The target is a DUF6894 domain-containing protein from Bradyrhizobium, possibly a single domain of it.

Target sequence: MPRYYFDSRDNEKFVSDEIGVEVASLQEVKTLASTAMAELARDVLPGSVARRLAIEVRDEFGLLLSVCLRFEIEPARQIT

Starting nanobody, numbered sequentially along the chain: EVQLVESGGGLVQAGGSLRLSCVASGIDRLSAIMAWYRQPPGNERDWVATIFGDITNYADSVKGRFTVSRDNAKNTLYLQMNSLEPEDTATYYCWDLRRKIWGQGTLVTVSS

The two are predicted to dock like this:
């Protein structure tokens, strides 16, 4: 089975996946990457005003796909 | 303060079984990617198993004998070890890949 690596980005922070996992299908890869994104967002978004997150999936040939999330709090009116 | 605490180690005869637990505190759920490593006496830590969602991967030396699983309601990661061999003697650690934290370890000794 191919092995895939799930790196994460949080603005300028980068955490590489040095282990990887063997996964049989691309659909499972997308589900795993989405799961990792949901986890990262839960951990870092509370308290943030703006943030850019990514889960970057690599295989033996390099970058395969990314799951991206752009987060902003946009006030609709002046608040204090 | 996120902490991982392993338990369930001990002395066991070759061919026996043990179930290790890793309990997380300071967080309300385990990371999606968790792993088990082991460090034989006088050696480096070696990867044993990874669980990521429903996907599990194992080192060749333990495949078919060890099973990693998780209970999210208890915030606990498990390693079921069957058909233990003296070569499985090591301190076993759980590892949270995203948070980059280790547990303190639990010693497993397999006697012949």
């Amino acid at each position: 089975m191919p092995r895939y690596y799930f790196d994460s980005r949080d603005n300028e922070k980068f955490v590489s996946d040095e282990i990887g996992v063997e996964v049989a299908s691309l659909q499972e890869v997308k589900t795993l990457a989405s799961t990792a994104m949901a986890e990262l967002a839960r951990d870092v978004l509370p308290g943030s005003v703006a943030r850019r997150l990514a889960i970057e999936v690599r295989d033996e040939f390099g970058l395969l796909l990314s799951v991206c999330l752009r987060f902003e709090i946009e006030p609709a009116r002046q608040i204090t | 303060e996120v902490q991982l605490v392993e338990s369930g180690g001990g002395l066991v005869q070759a061919g026996g079984s043990l179930r290790l637990s890793c309990v997380a505190s300071g967080i309300d759920r385990l990371s999606a990617i968790m792993a088990w490593y082991r460090q034989p006496p006088g050696n480096e830590r070696d990867w044993v198993a990874t669980i990521f969602g429903d996907i599990t991967n194992y080192a060749d030396s333990v495949k078919g004998r060890f099973t990693v699983s998780r209970d999210n309601a208890k915030n606990t990661l498990y390693l079921q070890m069957n058909s233990l061999e003296p070569e499985d003697t090591a301190t076993y650690y759980c590892w949270d890949l995203r948070r980059k934290i280790w547990g303190q370890g639990t010693l497993v000794t397999v006697s012949s």

All structures and binding effects here are computed, not measured.

How does Ala32Pro + Trp95Tyr compare with the starting design? The nanobody's Ala32, in CDR1, makes a backbone hydrogen bond to target Glu39, and its Trp95, in CDR3, grazes target Ile19.

Prediction: The mutant ranks higher and becomes the parent. Pro32 gives up the hydrogen bond but rests against target Ala36 and Glu39, while Tyr95 settles onto Ile19. Closer packing may explain the gain, though neither change can be credited alone.

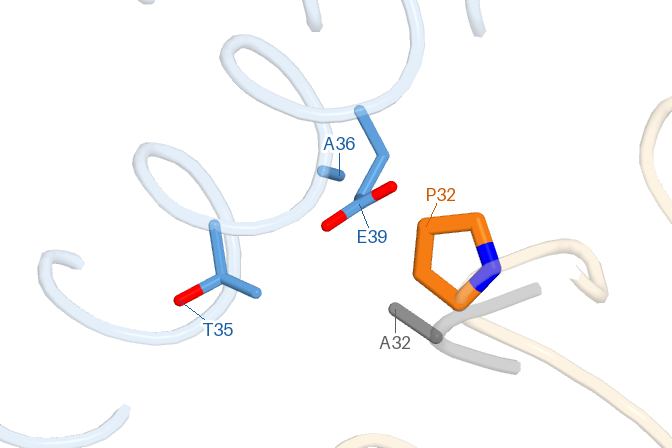
Ala32Pro beside target Thr35, Ala36 and Glu39, with the old side chain gray, the new one orange and target residues blue. Each close-up shows one of several predicted models, with close polar atoms joined by dashes; the text goes by what most predictions agree on, which may be fewer bonds.

What does Thr50Tyr do in CDR2, where the threonine lies against target Val21?

Prediction: It ranks far lower, and the parent stays. Tyr50 reaches target Ile19 as well as Val21 and hydrogen-bonds to Asp17. However, binder Pro32 leaves Ala36, Phe52 leaves Val21, and Lys100 loses its hydrogen bond to Ser16. The large ring probably pushes its neighbours out of position.

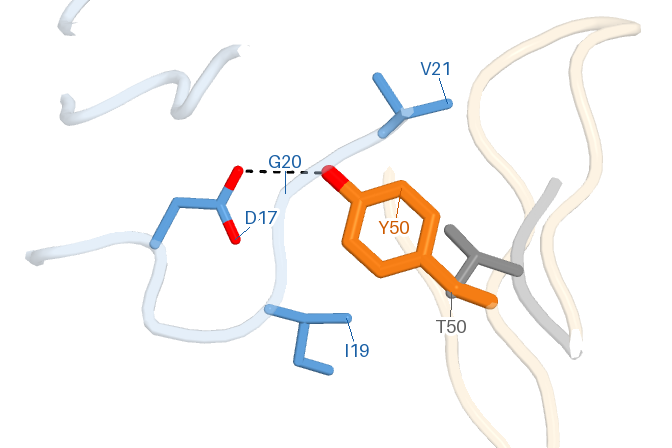
Thr50Tyr with target Asp17, Ile19, Gly20 and Val21.

Where does Asn57His + Leu97His rank? Asn57, in CDR2, touches target Val21 and Glu22 and hydrogen-bonds to the Glu22 backbone. Leu97, in CDR3, sits against target Asp17 and Ile19.

Prediction: Far lower, so both changes are dropped. The mutant has no reliable binding position. Histidine may fit poorly in place of either a small amide or a nonpolar chain, but the two effects cannot be separated.

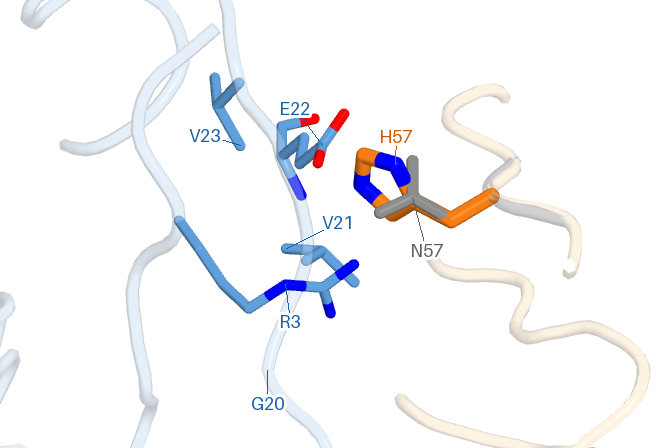
Asn57His near target Gly20, Val21 and Glu22, with the mutant laid onto the parent's pose.

Phe52, in CDR2, contacts target Phe6, Val21, Leu32 and Ala36. What follows from Phe52Ile?

Prediction: The mutant ranks lower and is set aside. Of those partners, Ile52 keeps only Leu32. The nanobody shifts, its Pro32 moving from target Ala36 to Thr35 and its Ser31 hydrogen-bonding to Glu39. A shorter, branched side chain seems unable to span this hydrophobic patch.

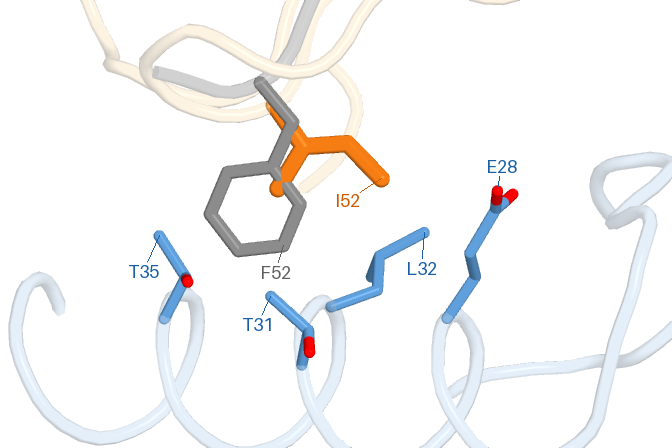
Phe52Ile with target Glu28, Thr31, Leu32 and Thr35, the old binder laid onto the new pose.

What is the effect of Ile33Val, at a CDR1 residue that only brushes target Phe6 and Asp17?

Prediction: The parent holds, as this mutant ranks lower. Val33 makes no consistent contact with the target, and neighbouring Pro32 comes off target Ala36. The extra carbon of isoleucine may help support the loop.

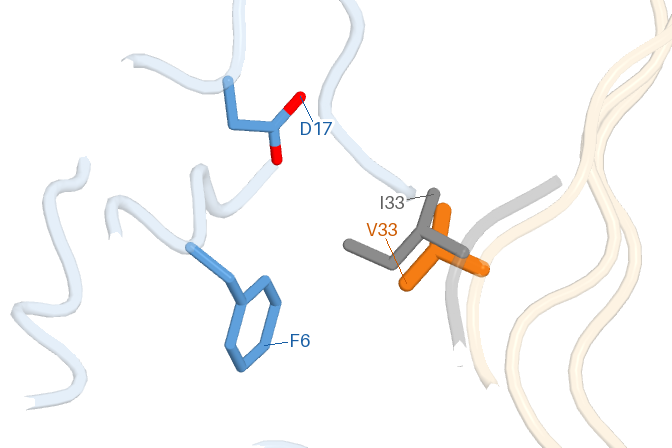
Ile33Val near target Phe6 and Asp17.

Asp28, in CDR1, forms a salt bridge with target Arg42 and lies near the like charge of target Asp43. How does Asp28Pro fare?

Prediction: It ranks higher and is carried forward. Pro28 only skims Asp43, and binder Arg29 switches its salt bridge from Glu39 to Asp43. Relief of charge repulsion, perhaps with a stiffer loop, appears to outweigh the lost pairing with Arg42.

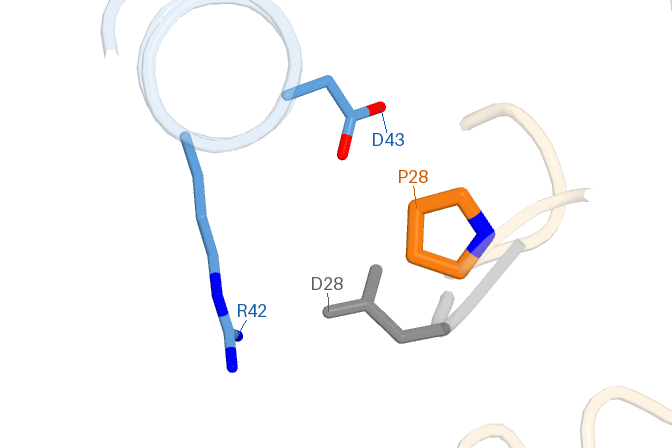
Asp28Pro beside target Arg42 and Asp43.

What happens with Ile33Val + Lys100Gly? Ile33 lightly touches target Phe6 and Asp17. Lys100, in CDR3, lies along target Val15, hydrogen-bonds to the Ser16 backbone and forms a salt bridge with Glu18.

Prediction: The pair ranks far lower and is discarded, with no dependable placement on the target. Ile33Val alone cost less in an earlier parent, so removing the lysine side chain probably adds to the damage.

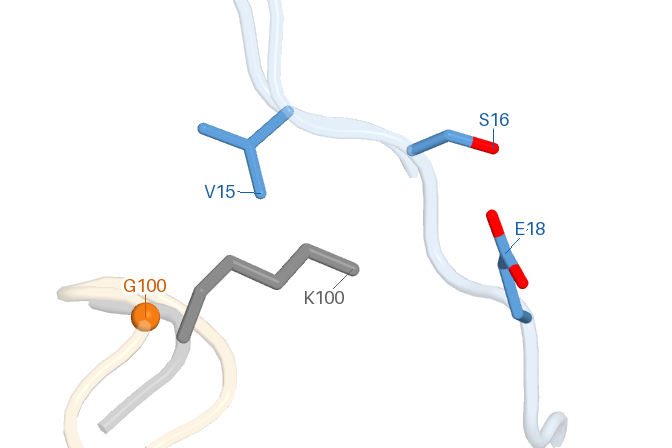
Lys100Gly with target Val15, Ser16 and Glu18.

How does Arg98Tyr compare with the parent, whose CDR3 arginine rests on target Leu40 and forms a salt bridge with Asp43?

Prediction: This mutant ranks higher and takes over as the parent. Tyr98 nestles against target Ser8, Leu40 and Ile55 and hydrogen-bonds to the Phe6 backbone. Binder Pro32 also reaches Leu40, although Lys100 loses its salt bridge to Glu18. Tyrosine likely suits this site by offering both a ring for nonpolar packing and a polar tip.

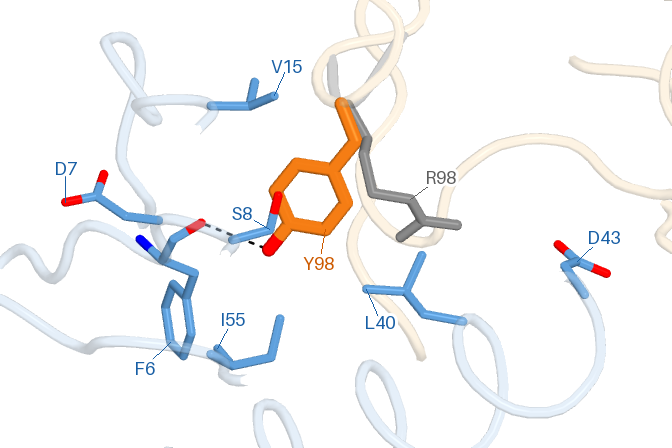
Arg98Tyr among target Phe6, Ser8, Leu40, Asp43 and Ile55.

Leu97 lies against target Asp17 and Ile19. What does Leu97Met do?

Prediction: The ranking is about the same, and leucine stays. Met97 keeps both partners, while binder Tyr98 slips off target Ile55. The site seems to accept either nonpolar chain of this size.

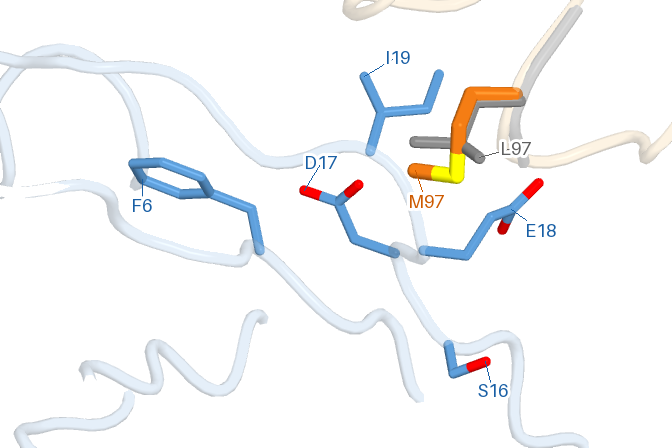
Leu97Met beside target Asp17, Glu18 and Ile19.

What comes of Gly53Leu in CDR2, where the glycine makes only glancing contact with target Leu32?

Prediction: The mutant ranks far lower and is not kept. Leu53 presses on target Leu32 and Thr35, but binder Pro32 loses Glu39, Thr50 loses Val21 and Tyr95 loses Ile19. There is probably too little room for a side chain against this helix, or the loop needs glycine's backbone freedom.

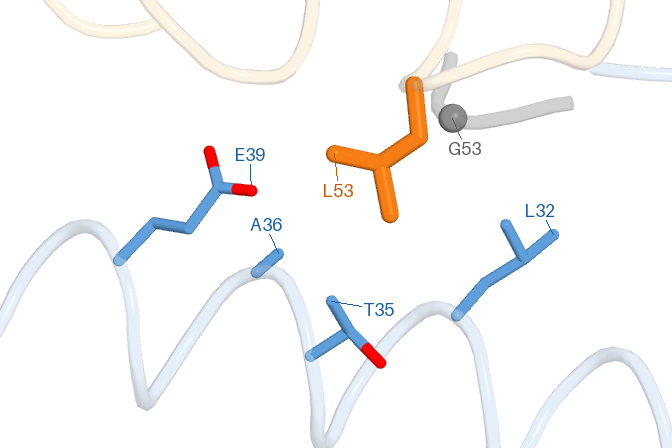
Gly53Leu facing target Leu32, Thr35, Ala36 and Glu39.

How does Phe52Leu + Tyr98Leu rank? Phe52 covers target Phe6, Val21, Leu32 and Ala36. Tyr98 meets target Ser8, Leu40 and Ile55 and hydrogen-bonds to the Phe6 backbone.

Prediction: Far lower, leaving the parent in place. No trustworthy binding arrangement emerges. Leucine lacks the reach of either ring and the hydroxyl of tyrosine, which may explain the drop, though each change's share is unknown.

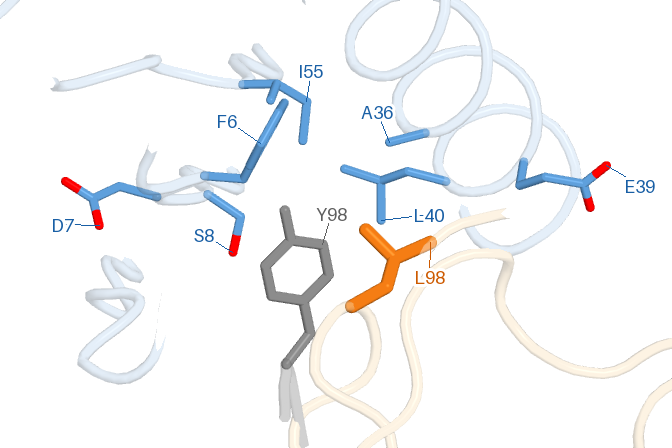
Tyr98Leu with target Phe6, Ser8, Leu40 and Ile55.

What is the effect of Gly53Pro, at the glycine that grazes target Leu32?

Prediction: Glycine is retained, since the mutant ranks far lower. Pro53 touches target Thr35 and Glu39, and the contacts alone do not explain the fall. Like leucine, proline adds bulk and restricts the backbone, either of which could matter.

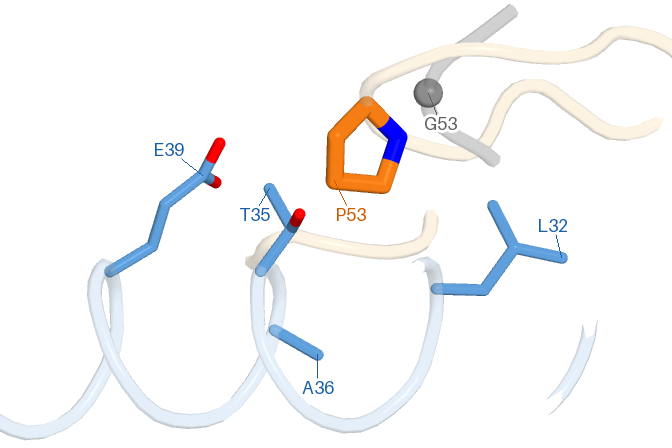
Gly53Pro facing target Leu32, Thr35, Ala36 and Glu39.

Asn57 contacts target Val21 and Glu22 and hydrogen-bonds to the Glu22 backbone. Where does Asn57Ser stand?

Prediction: It ranks lower and is dropped. Ser57 loses the hydrogen bond and only just reaches Val21. Asparagine's length and amide group appear well matched to this target loop.

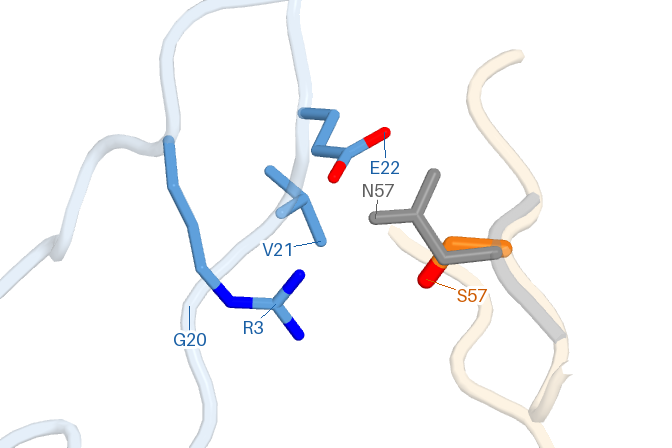
Asn57Ser near target Gly20, Val21 and Glu22.

What follows from Gly53Leu + Lys100Leu? Gly53 brushes target Leu32, while Lys100 lies along target Val15 and hydrogen-bonds to the Ser16 backbone.

Prediction: The combination ranks far lower, and the parent is unchanged. Leu53 meets target Leu32, Thr35 and Ala36, and binder Pro32, Thr50 and Tyr95 lose the same contacts as before. Leu100 keeps Val15 but not the hydrogen bond. Gly53Leu alone already caused a large drop, so little can be concluded about Lys100Leu.

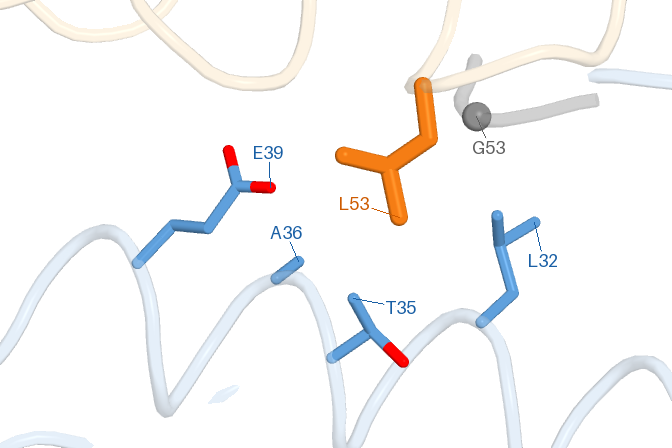
Gly53Leu in the double mutant, with target Leu32, Thr35, Ala36 and Glu39.

How does Pro32Ser fare, given that the proline rests on target Ala36, Glu39 and Leu40?

Prediction: It ranks roughly level with the parent, which is kept. Ser32 stays on Ala36 and hydrogen-bonds to Glu39, and binder Tyr95 and Lys100 gain polar contacts with target Glu18. Meanwhile, Tyr98 leaves target Leu40 and Ile55. The polar gains may offset the lost packing.

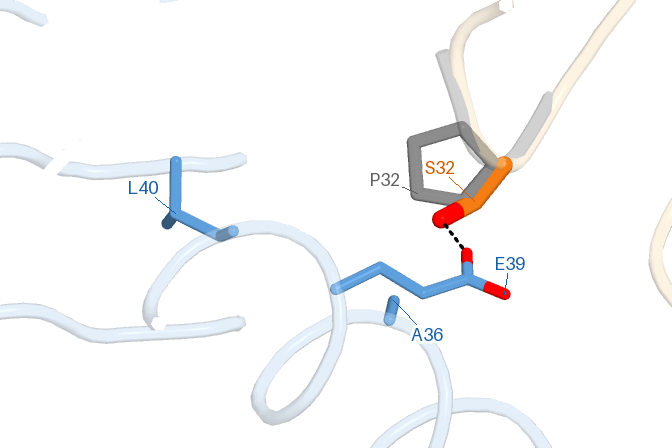
Pro32Ser beside target Ala36, Glu39 and Leu40.

What does Phe52Tyr do, at the ring that touches target Phe6, Val21, Leu32 and Ala36?

Prediction: The mutant ranks lower, so phenylalanine stays. Tyr52 keeps the same partners, but binder Thr50 loses target Val21. The added hydroxyl is probably ill suited to a snug, nonpolar site.

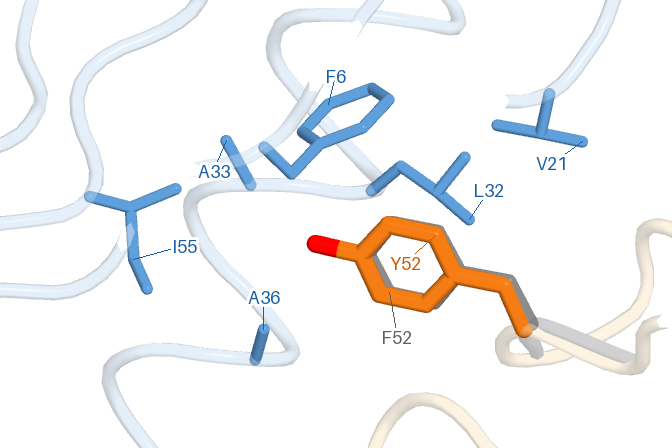
Phe52Tyr among target Phe6, Val21, Leu32 and Ala36.

The best design carries Asp28Pro + Ala32Pro + Trp95Tyr + Arg98Tyr. It ranks far higher than the start, and its predicted interface is confident.

Final sequence: EVQLVESGGGLVQAGGSLRLSCVASGIPRLSPIMAWYRQPPGNERDWVATIFGDITNYADSVKGRFTVSRDNAKNTLYLQMNSLEPEDTATYYCYDLYRKIWGQGTLVTVSS

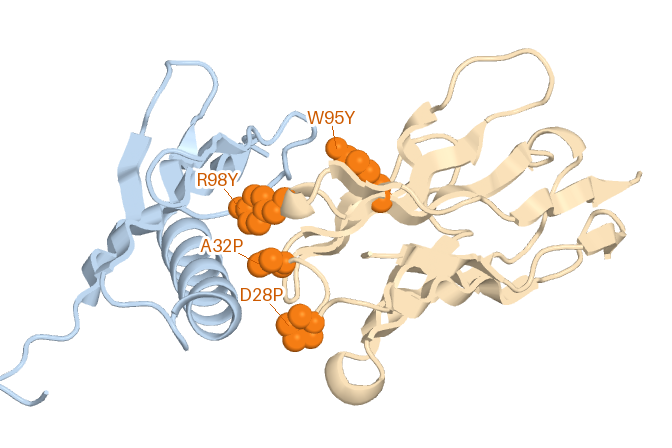
The whole final complex, with the target pale blue, the binder pale orange and the side chains that differ from the start as orange spheres.

The predictions favor a binder with well-fitted aromatic rings at the target's hydrophobic sites: phenylalanine at binder position 52, against target Phe6, Val21, Leu32 and Ala36, and tyrosine at 98, against target Leu40 and Ile55 with a hydrogen bond to the Phe6 backbone. In the modelled complex, target Ile19 is covered by binder Tyr37, Trp47, Tyr95 and Leu97, and methionine serves about as well at 97. Binder Asn57 and Lys100 hydrogen-bond to the target backbone, with clearer evidence for the value of Asn57.

Near target Asp43, the predictions favor uncharged proline at binder position 28, with Arg29 and Arg99 supplying salt bridges. Proline or serine suits position 32, and isoleucine does better than valine at 33. They argue against replacing Gly53, putting a large ring at 50, shortening Asn57, or trading Phe52 for a smaller or more polar side chain. Added contacts at one position are not expected to help when they dislodge others.